Q: The target is a DUF3572 domain-containing protein from Alphaproteobacteria: MNSEYPISEADESMALRLIGWVVADSVRADRMLALTGLDPASLRAGLADSALLGALMDFVISHEPDLIACARDLAVEPAALVAARARIGR

The starting nanobody, numbered sequentially along its chain: DVQLQASGGGSVQAGGSLRLSCVASQNVSSFYAMGWYRQVPGSQRERVALINKFGPAYAGSVEGRFTISRDNAKNSIYLQMNNLKPEDSAVYYCRAETSGEYWGQGTQVTVSS

The two are predicted to dock like this:
């Protein structure tokens, strides 16, 4: 089976910062868990799997108000988050 | 600009223990995540352990043997490494996710059989 390209350290950093942003706010974290069906352990464990990192980023990116808020709080362009997601995954 | 200082590496026999420390120049409680990575010469750095607000996560190869912890008062994270194996030998780096990605200098861990 062909392994995907290893994600760059910069793209991994962007994903980890985005996920950290989600879990830092209890309302966002609760909504992510409710909508995805994941438990808190899965959010922690997902940080080790590039496919799961991408899926967690999609939770934010697919909802434009969250994408804009996340980009503002992380001091990046919304397009940079979208580009990092595209490079990370399938 | 965040500075990270890693320490605590050394040589031990298989089955032994070591504790790594990483001190940050800024308040670690505000970071989005911190973690430990390791690298064997000729390989890419691999994630060993990560900690965020929801708690720790570990690579499968170290789960049950390694424990990451955070001490906000000392602006530090730690990696307690128990039941060490020769395959754990590597340079260990700490990493922080804040306004950007930051890395400490490595600390060598050598486990002999």
């Amino acid at each position: 089976m062909n392994s995907e390209y290893p994600i760059s350290e910069a793209d991994e950093s962007m994903a980890l910062r985005l996920i950290g942003w989600v879990v830092a706010d209890s309302v966002r974290a609760d909504r992510m868990l409710a909508l995805t069906g994941l438990d808190p352990a899965s959010l922690r464990a997902g940080l080790a799997d590039s496919a799961l990192l991408g899926a967690l980023m999609d939770f934010v990116i697919s909802h434009e108000p969250d994408l804009i808020a996340c980009a503002r709080d992380l001091a990046v362009e919304p397009a940079a988050l979208v580009a990092a997601r595209a490079r990370i995954g399938r | 600009d965040v500075q990270l200082q890693a320490s605590g590496g050394g040589s031990v026999q298989a089955g032994g223990s070591l504790r790594l420390s990483c001190v940050a120049s800024q308040n670690v409680s505000s970071f989005y995540a911190m973690g430990w990575y390791r690298q064997v010469p000729g390989s890419q750095r691999e994630r060993v352990a990560l900690i965020n607000k929801f708690g720790p996560a570990y690579a499968g190869s170290v789960e049950g043997r390694f424990t990451i912890s955070r001490d906000n008062a000392k602006n530090s994270i730690y990696l307690q490494m128990n039941n060490l194996k020769p395959e754990d030998s590597a340079v260990y780096y700490c990493r922080a996710e804040t306004s950007g990605e930051y890395w400490g200098q490595g600390t060598q861990v050598t486990v002999s059989s």

A: All structures and outcomes here are computed predictions, not measurements.

Q: Does the L50F mutant of the nanobody bind more tightly or more loosely than the starting design?

A: Far more loosely, as predicted. L50, in CDR2, rests against the target's L16 and L47, and with phenylalanine the complex cannot be modelled reliably. The ring is still hydrophobic but may be too bulky for this spot.

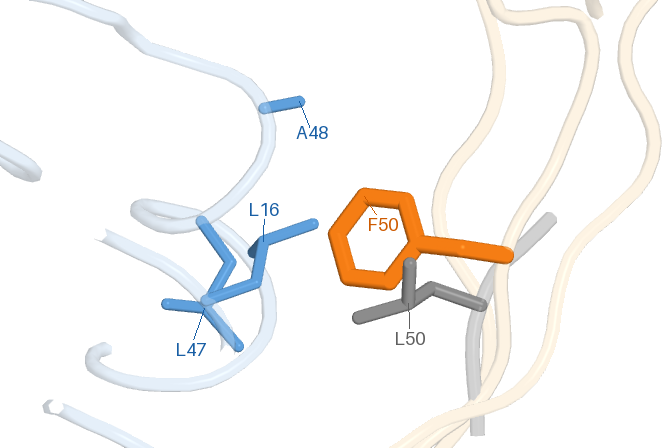
L50F near target L16, L47 and A48, with the old side chain gray, the new one orange and target residues blue. The close-ups each come from a single predicted structure, whose polar contacts are dashed; only those that persist from model to model count as bonds in the text.

Q: Is binding increased, decreased or unchanged by L50R/F54H/A57T/S99G?

A: Predicted binding is greatly decreased, and no dependable pose emerges. In the starting design, F54 of CDR2 covers a largely hydrophobic patch of target V23, A29, L33, P40, L43 and R44. Binder A57 meets target R44, and the backbone of S99 hydrogen-bonds to target R17. Polar residues at 50 and 54 plausibly suit their greasy surroundings poorly, but no single substitution can be blamed.

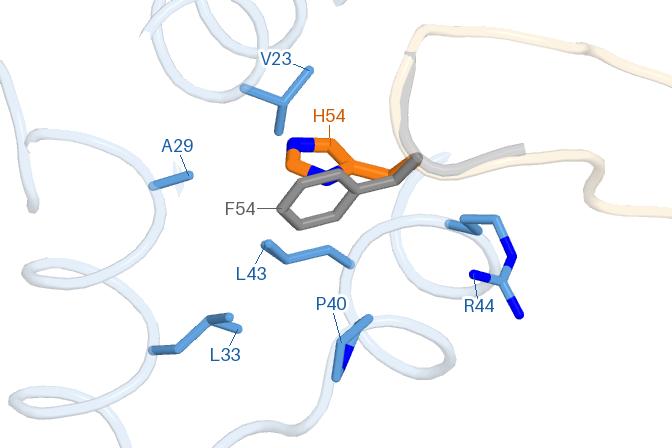
F54H, overlaid on the earlier pose, near target V23, L33, P40, L43 and R44.

Q: Can N52L out-bind the starting design?

A: No, it roughly ties in the prediction. N52 in CDR2 touches target V23, and leucine also reaches target L47. Binder E101 gains a hydrogen bond to target S13, but binder L50, Y32 and Y37 lose packing against target L47, R17 and E12, respectively. Gains and losses seem to cancel, and the starting design remains the current lead.

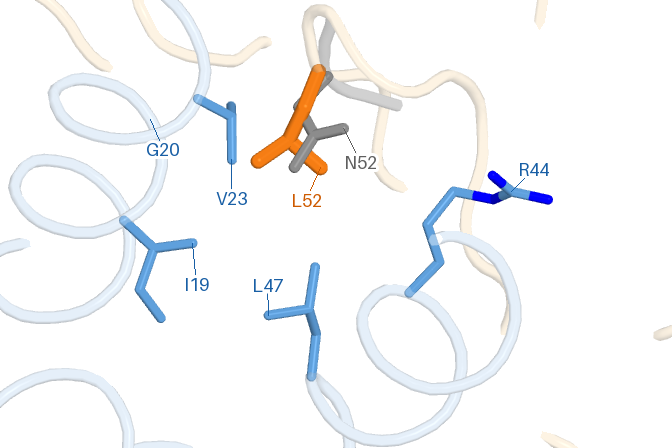
N52L near target V23, R44 and L47.

Q: Does K53E leave the target bound more firmly?

A: No, far less firmly in the model. K53, in CDR2, lies against target V23 and A24 and hydrogen-bonds to the A24 backbone. The mutant has no reliable placement. Glutamate cannot donate that bond, which may matter in this background.

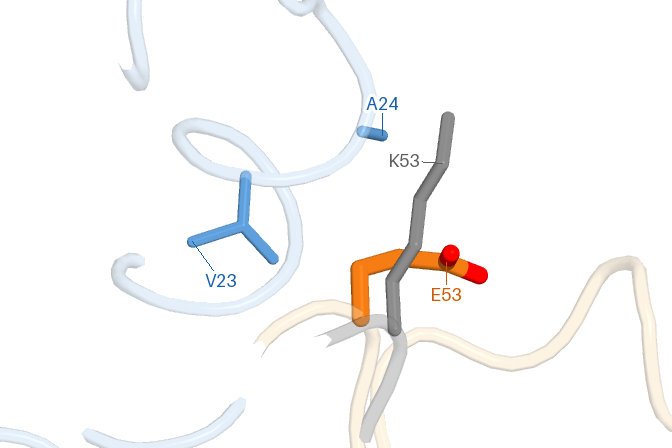
K53E near target V23 and A24.

Q: Is binding worse or better with K53E/A57S/T98Y/S99R?

A: Better, by prediction, and this becomes the current lead. In CDR3, R99 keeps the backbone hydrogen bond to target R17, and its long side chain reaches target L74 and A75. Y98 loses the bond T98 makes to R17 and only grazes R17 and L74. In CDR2, E53 retains just the contact with target V23, while S57 brushes target R44.

The added reach of R99 may help, though it is not isolated. Since K53E alone fares so badly, its effect evidently depends on the accompanying substitutions.

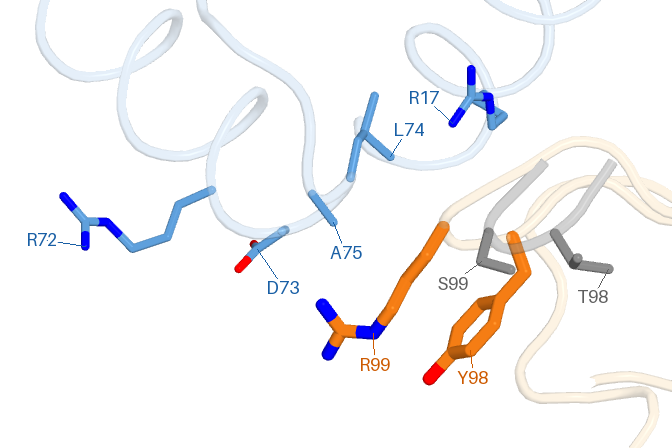
S99R and T98Y near target R17, D73, L74 and A75.

Q: Does E97Q leave binding intact?

A: No, it severely impairs predicted binding. E97 in CDR3 hydrogen-bonds to target S13 and lies along S13, L16 and R17, whereas the glutamine mutant finds no convincing pose. The two side chains are similar in size, so the negative charge may be what counts, perhaps because the positive R17 is close.

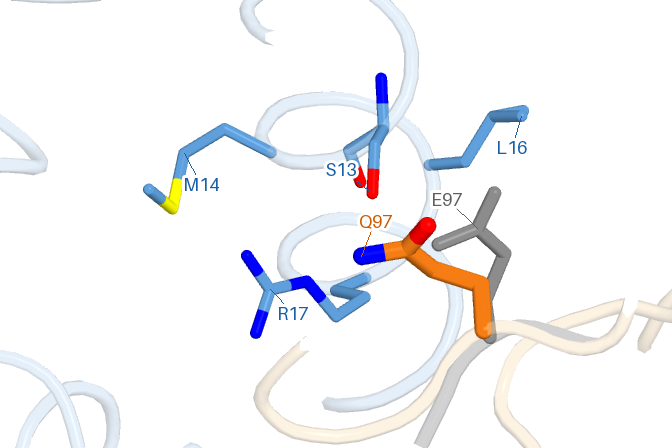
E97Q, overlaid on the earlier pose, near target S13, L16 and R17.

Q: Does F54V bind more tightly or more loosely than the current lead?

A: More tightly, in the prediction, so it is carried forward. Valine keeps target V23, L43 and R44 while giving up A29, L33 and P40. The backbone at 54 regains a hydrogen bond to R44 seen in the starting design, and binder E101 gains one to target S13. A compact hydrophobic side chain may let the loop sit better despite covering less surface.

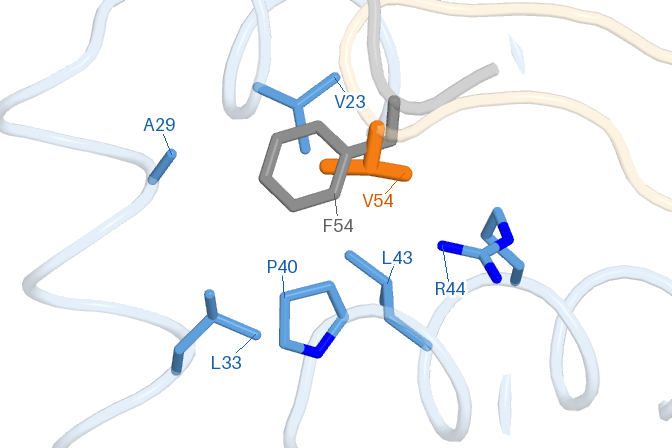
F54V near target V23, L33, P40, L43 and R44.

Q: How would you classify the effect of V54W/G55D/Y98D/R99W on binding?

A: A large predicted decrease, with no trustworthy pose. Tryptophans replace both the compact V54 and the flexible R99, which reaches target L74 and A75. Aspartates replace G55 and Y98, which skim target R44 and R17, respectively. Crowding is plausible, but the substitutions cannot be separated.

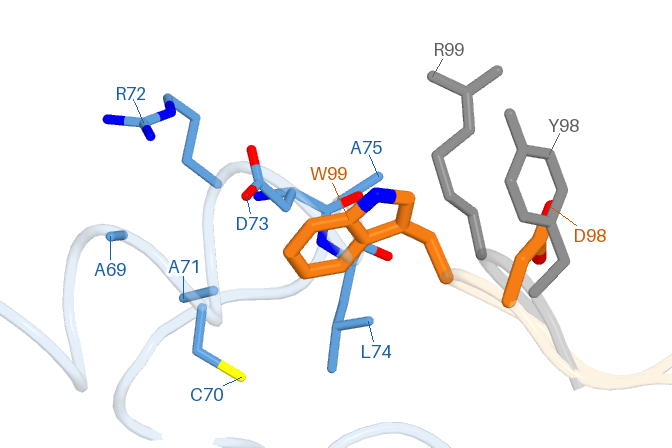
R99W and Y98D, overlaid on the earlier pose, near target D73, L74 and A75.

Q: Can V54A/S57H out-bind the current lead?

A: No, it is predicted to fall far short, and its placement is uncertain. Alanine offers less surface to target V23 and L43 than valine, while histidine puts a ring where S57 now meets target R44. Underfilling one site or crowding the other could be responsible.

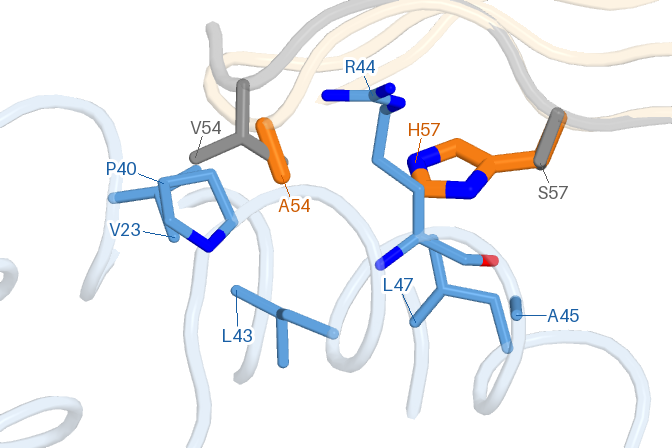
V54A and S57H, overlaid on the earlier pose, near target V23, L43 and R44.

Q: Is the target held more firmly with Y98G?

A: No, much less firmly, as modelled. Y98 makes only glancing contact with target R17 and L74. Glycine gains a backbone hydrogen bond to R17, but neighbouring binder R99 loses L74. These small shifts hardly explain so large a drop, and glycine may simply leave CDR3 too flexible.

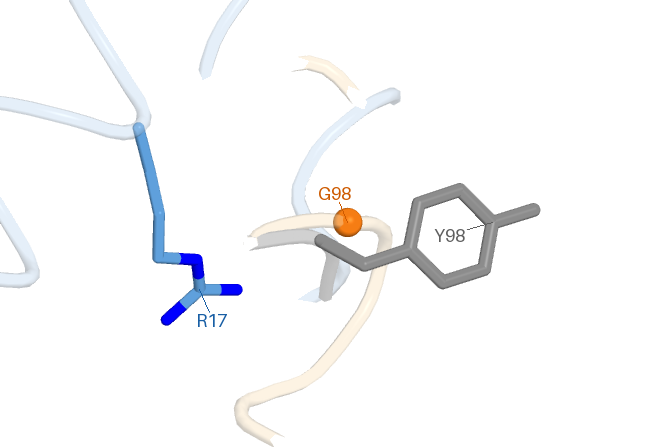
Y98G near target R17.

Q: Does Y32H/R95Y make binding worse or better?

A: Much worse, computationally, and no pose is well supported. Y32 in CDR1 nestles against target R17, G20, W21 and L74, and R95 in CDR3 forms a salt bridge with target E12. Histidine is smaller and more polar than tyrosine, and tyrosine at 95 cannot supply the positive charge. Either change could be costly.

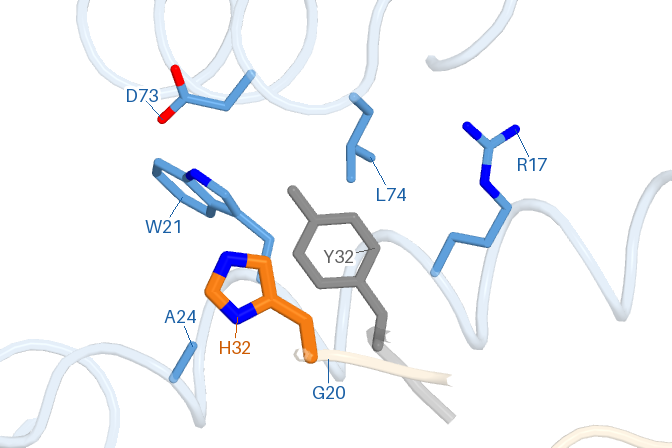
Y32H near target R17, G20, W21 and L74.

Q: Is binding still intact with R99G?

A: No, predicted binding is badly impaired, leaving no reliable complex. Glycine could in principle keep the backbone bond to target R17, but it has no side chain to lay against target L74 and A75, and it may loosen the loop. This supports a real role for the arginine.

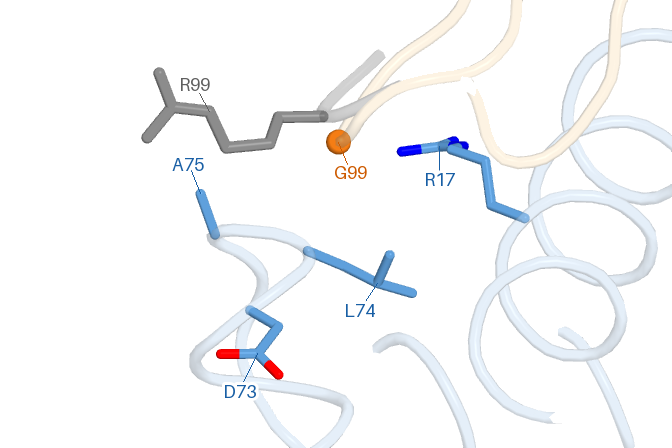
R99G, overlaid on the earlier pose, near target R17, L74 and A75.

Q: Is binding tighter or looser with Y32I/P56Y/E97D/E101Y?

A: Looser, in the prediction, and the nanobody adopts a different pose. I32 keeps the same target partners as tyrosine. The backbone bond from P56 to target R44 disappears, and Y56 only brushes target L16. D97 trades its hydrogen bond to target S13 for a salt bridge with target R17. Y101 also leaves S13 and meets target A75, removing a negative charge from beside target E9. The new contacts apparently do not make up for the old ones.

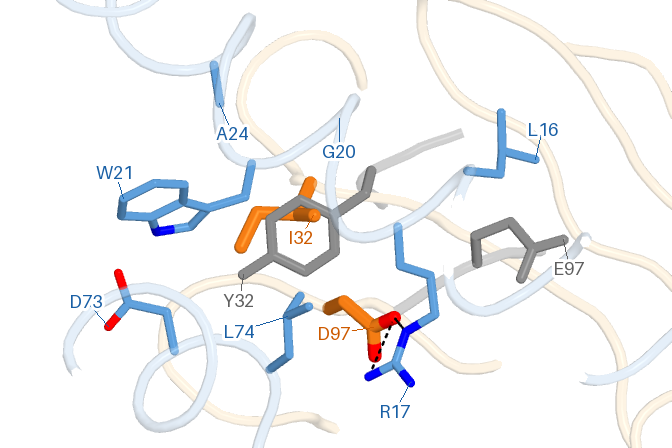
Y32I and E97D near target L16, R17, G20, W21 and L74.

Q: Does G55H increase binding, decrease it or leave it unchanged?

A: It sharply decreases predicted binding, and the pose is unresolved. G55 scarcely touches target R44, but it sits between binder V54 and P56, whose backbones both bond to that arginine. Histidine may crowd this turn or disfavour a backbone shape that glycine allows.

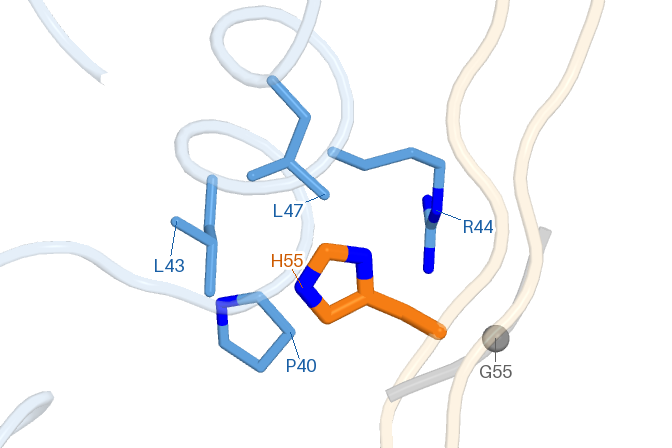
G55H near target P40, L43, R44 and L47.

Q: Can Y32G/L50H beat the current lead?

A: No, it falls far short in the model, without a credible pose. Glycine removes the ring that meets target G20, W21 and L74, and histidine puts a polar ring beside target L16 and L47. Both probably weaken hydrophobic packing, though their shares are unknown.

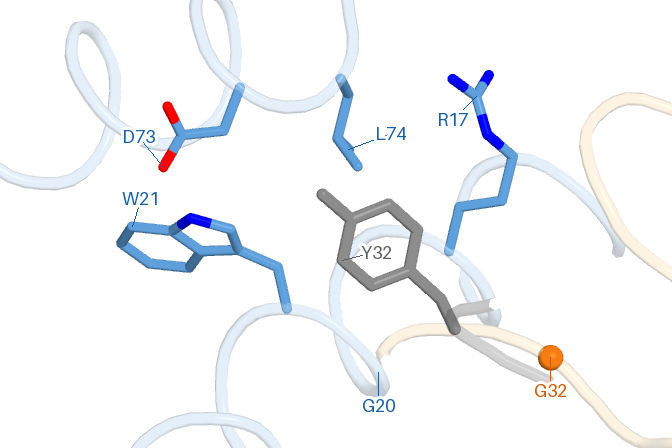
Y32G near target R17, G20, W21 and L74.

Q: Does E53V/G100A give a firmer hold on the target?

A: No, a far weaker one is predicted. E53 touches target V23 and A24 in the current lead, and valine keeps only V23. In CDR3, G100 grazes target R17, and alanine adds a faint contact with target S13. Elsewhere, binder N52 loses target V23, P56 loses its backbone bond to target R44, and R99 loses target L74. Both loops seem disturbed, but neither substitution is isolated.

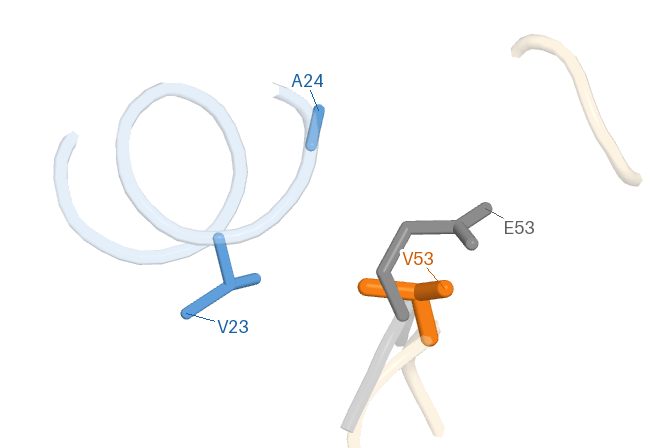
E53V near target V23 and A24.

Q: Is binding worse or better with S30T/V54I?

A: Better, as predicted, so it becomes the current lead. Isoleucine keeps valine's contacts and the backbone bond to target R44, and its extra carbon recovers target L33 and P40. Position 30, in CDR1, has no consistent target contact as serine or threonine. Fuller packing at 54 is the likelier explanation, although an indirect effect of T30 cannot be excluded.

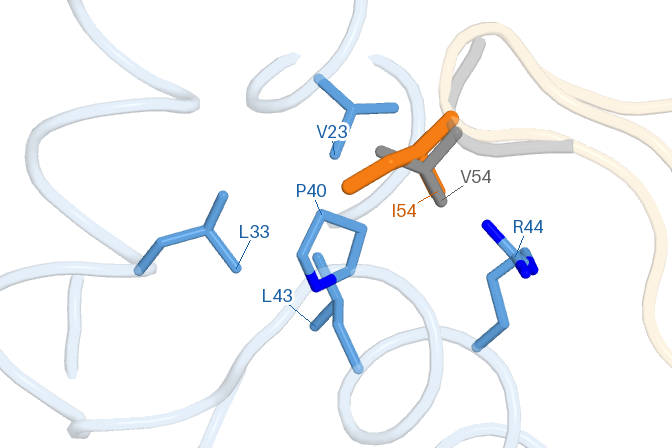
V54I near target V23, L33, P40, L43 and R44.

Q: Which design is best overall?

A: That last mutant, which differs from the start by S30T/K53E/F54I/A57S/T98Y/S99R. It is predicted to bind far better than the starting design, with a confidently modelled interface.

Its sequence is: DVQLQASGGGSVQAGGSLRLSCVASQNVSTFYAMGWYRQVPGSQRERVALINEIGPSYAGSVEGRFTISRDNAKNSIYLQMNNLKPEDSAVYYCRAEYRGEYWGQGTQVTVSS

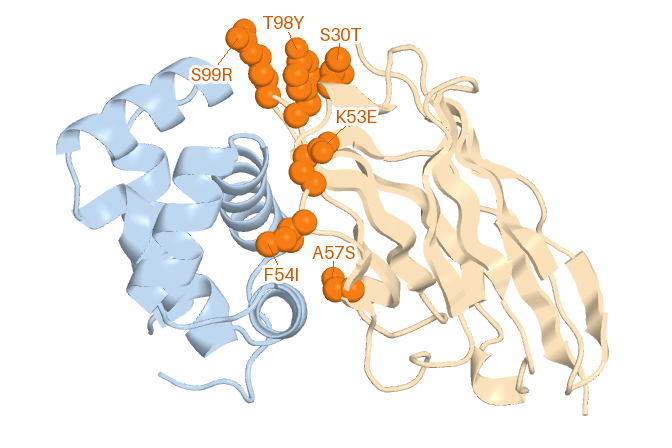
The whole final complex, with the target pale blue, the binder pale orange and side chains that differ from the start as orange spheres.

Q: What does this target want from a binder?

A: The predictions favor medium-sized aliphatic side chains against its hydrophobic surface: isoleucine or valine at binder position 54 for the patch around target V23 and L43, and leucine at 50 for target L16. Binder Y32 covers target G20, W21 and L74. Glycine at 55 appears to support the backbone bonds from 54 and 56 to target R44.

They also favor a negative glutamate at 97 beside target S13, and a long arginine at 99, which in the final model bonds to target R17 and the D73 backbone while lying against L74 and A75. The target's acidic residues are met by binder arginines, with R45 pairing with E9, and R47 and R95 with E12, although none is tested alone.

The changes to avoid, on these predictions, are rings at 50 or 55, loss of the charge at 97, and glycine at 98 or 99. Glutamate at 53 is supported only together with the changes at 57, 98 and 99.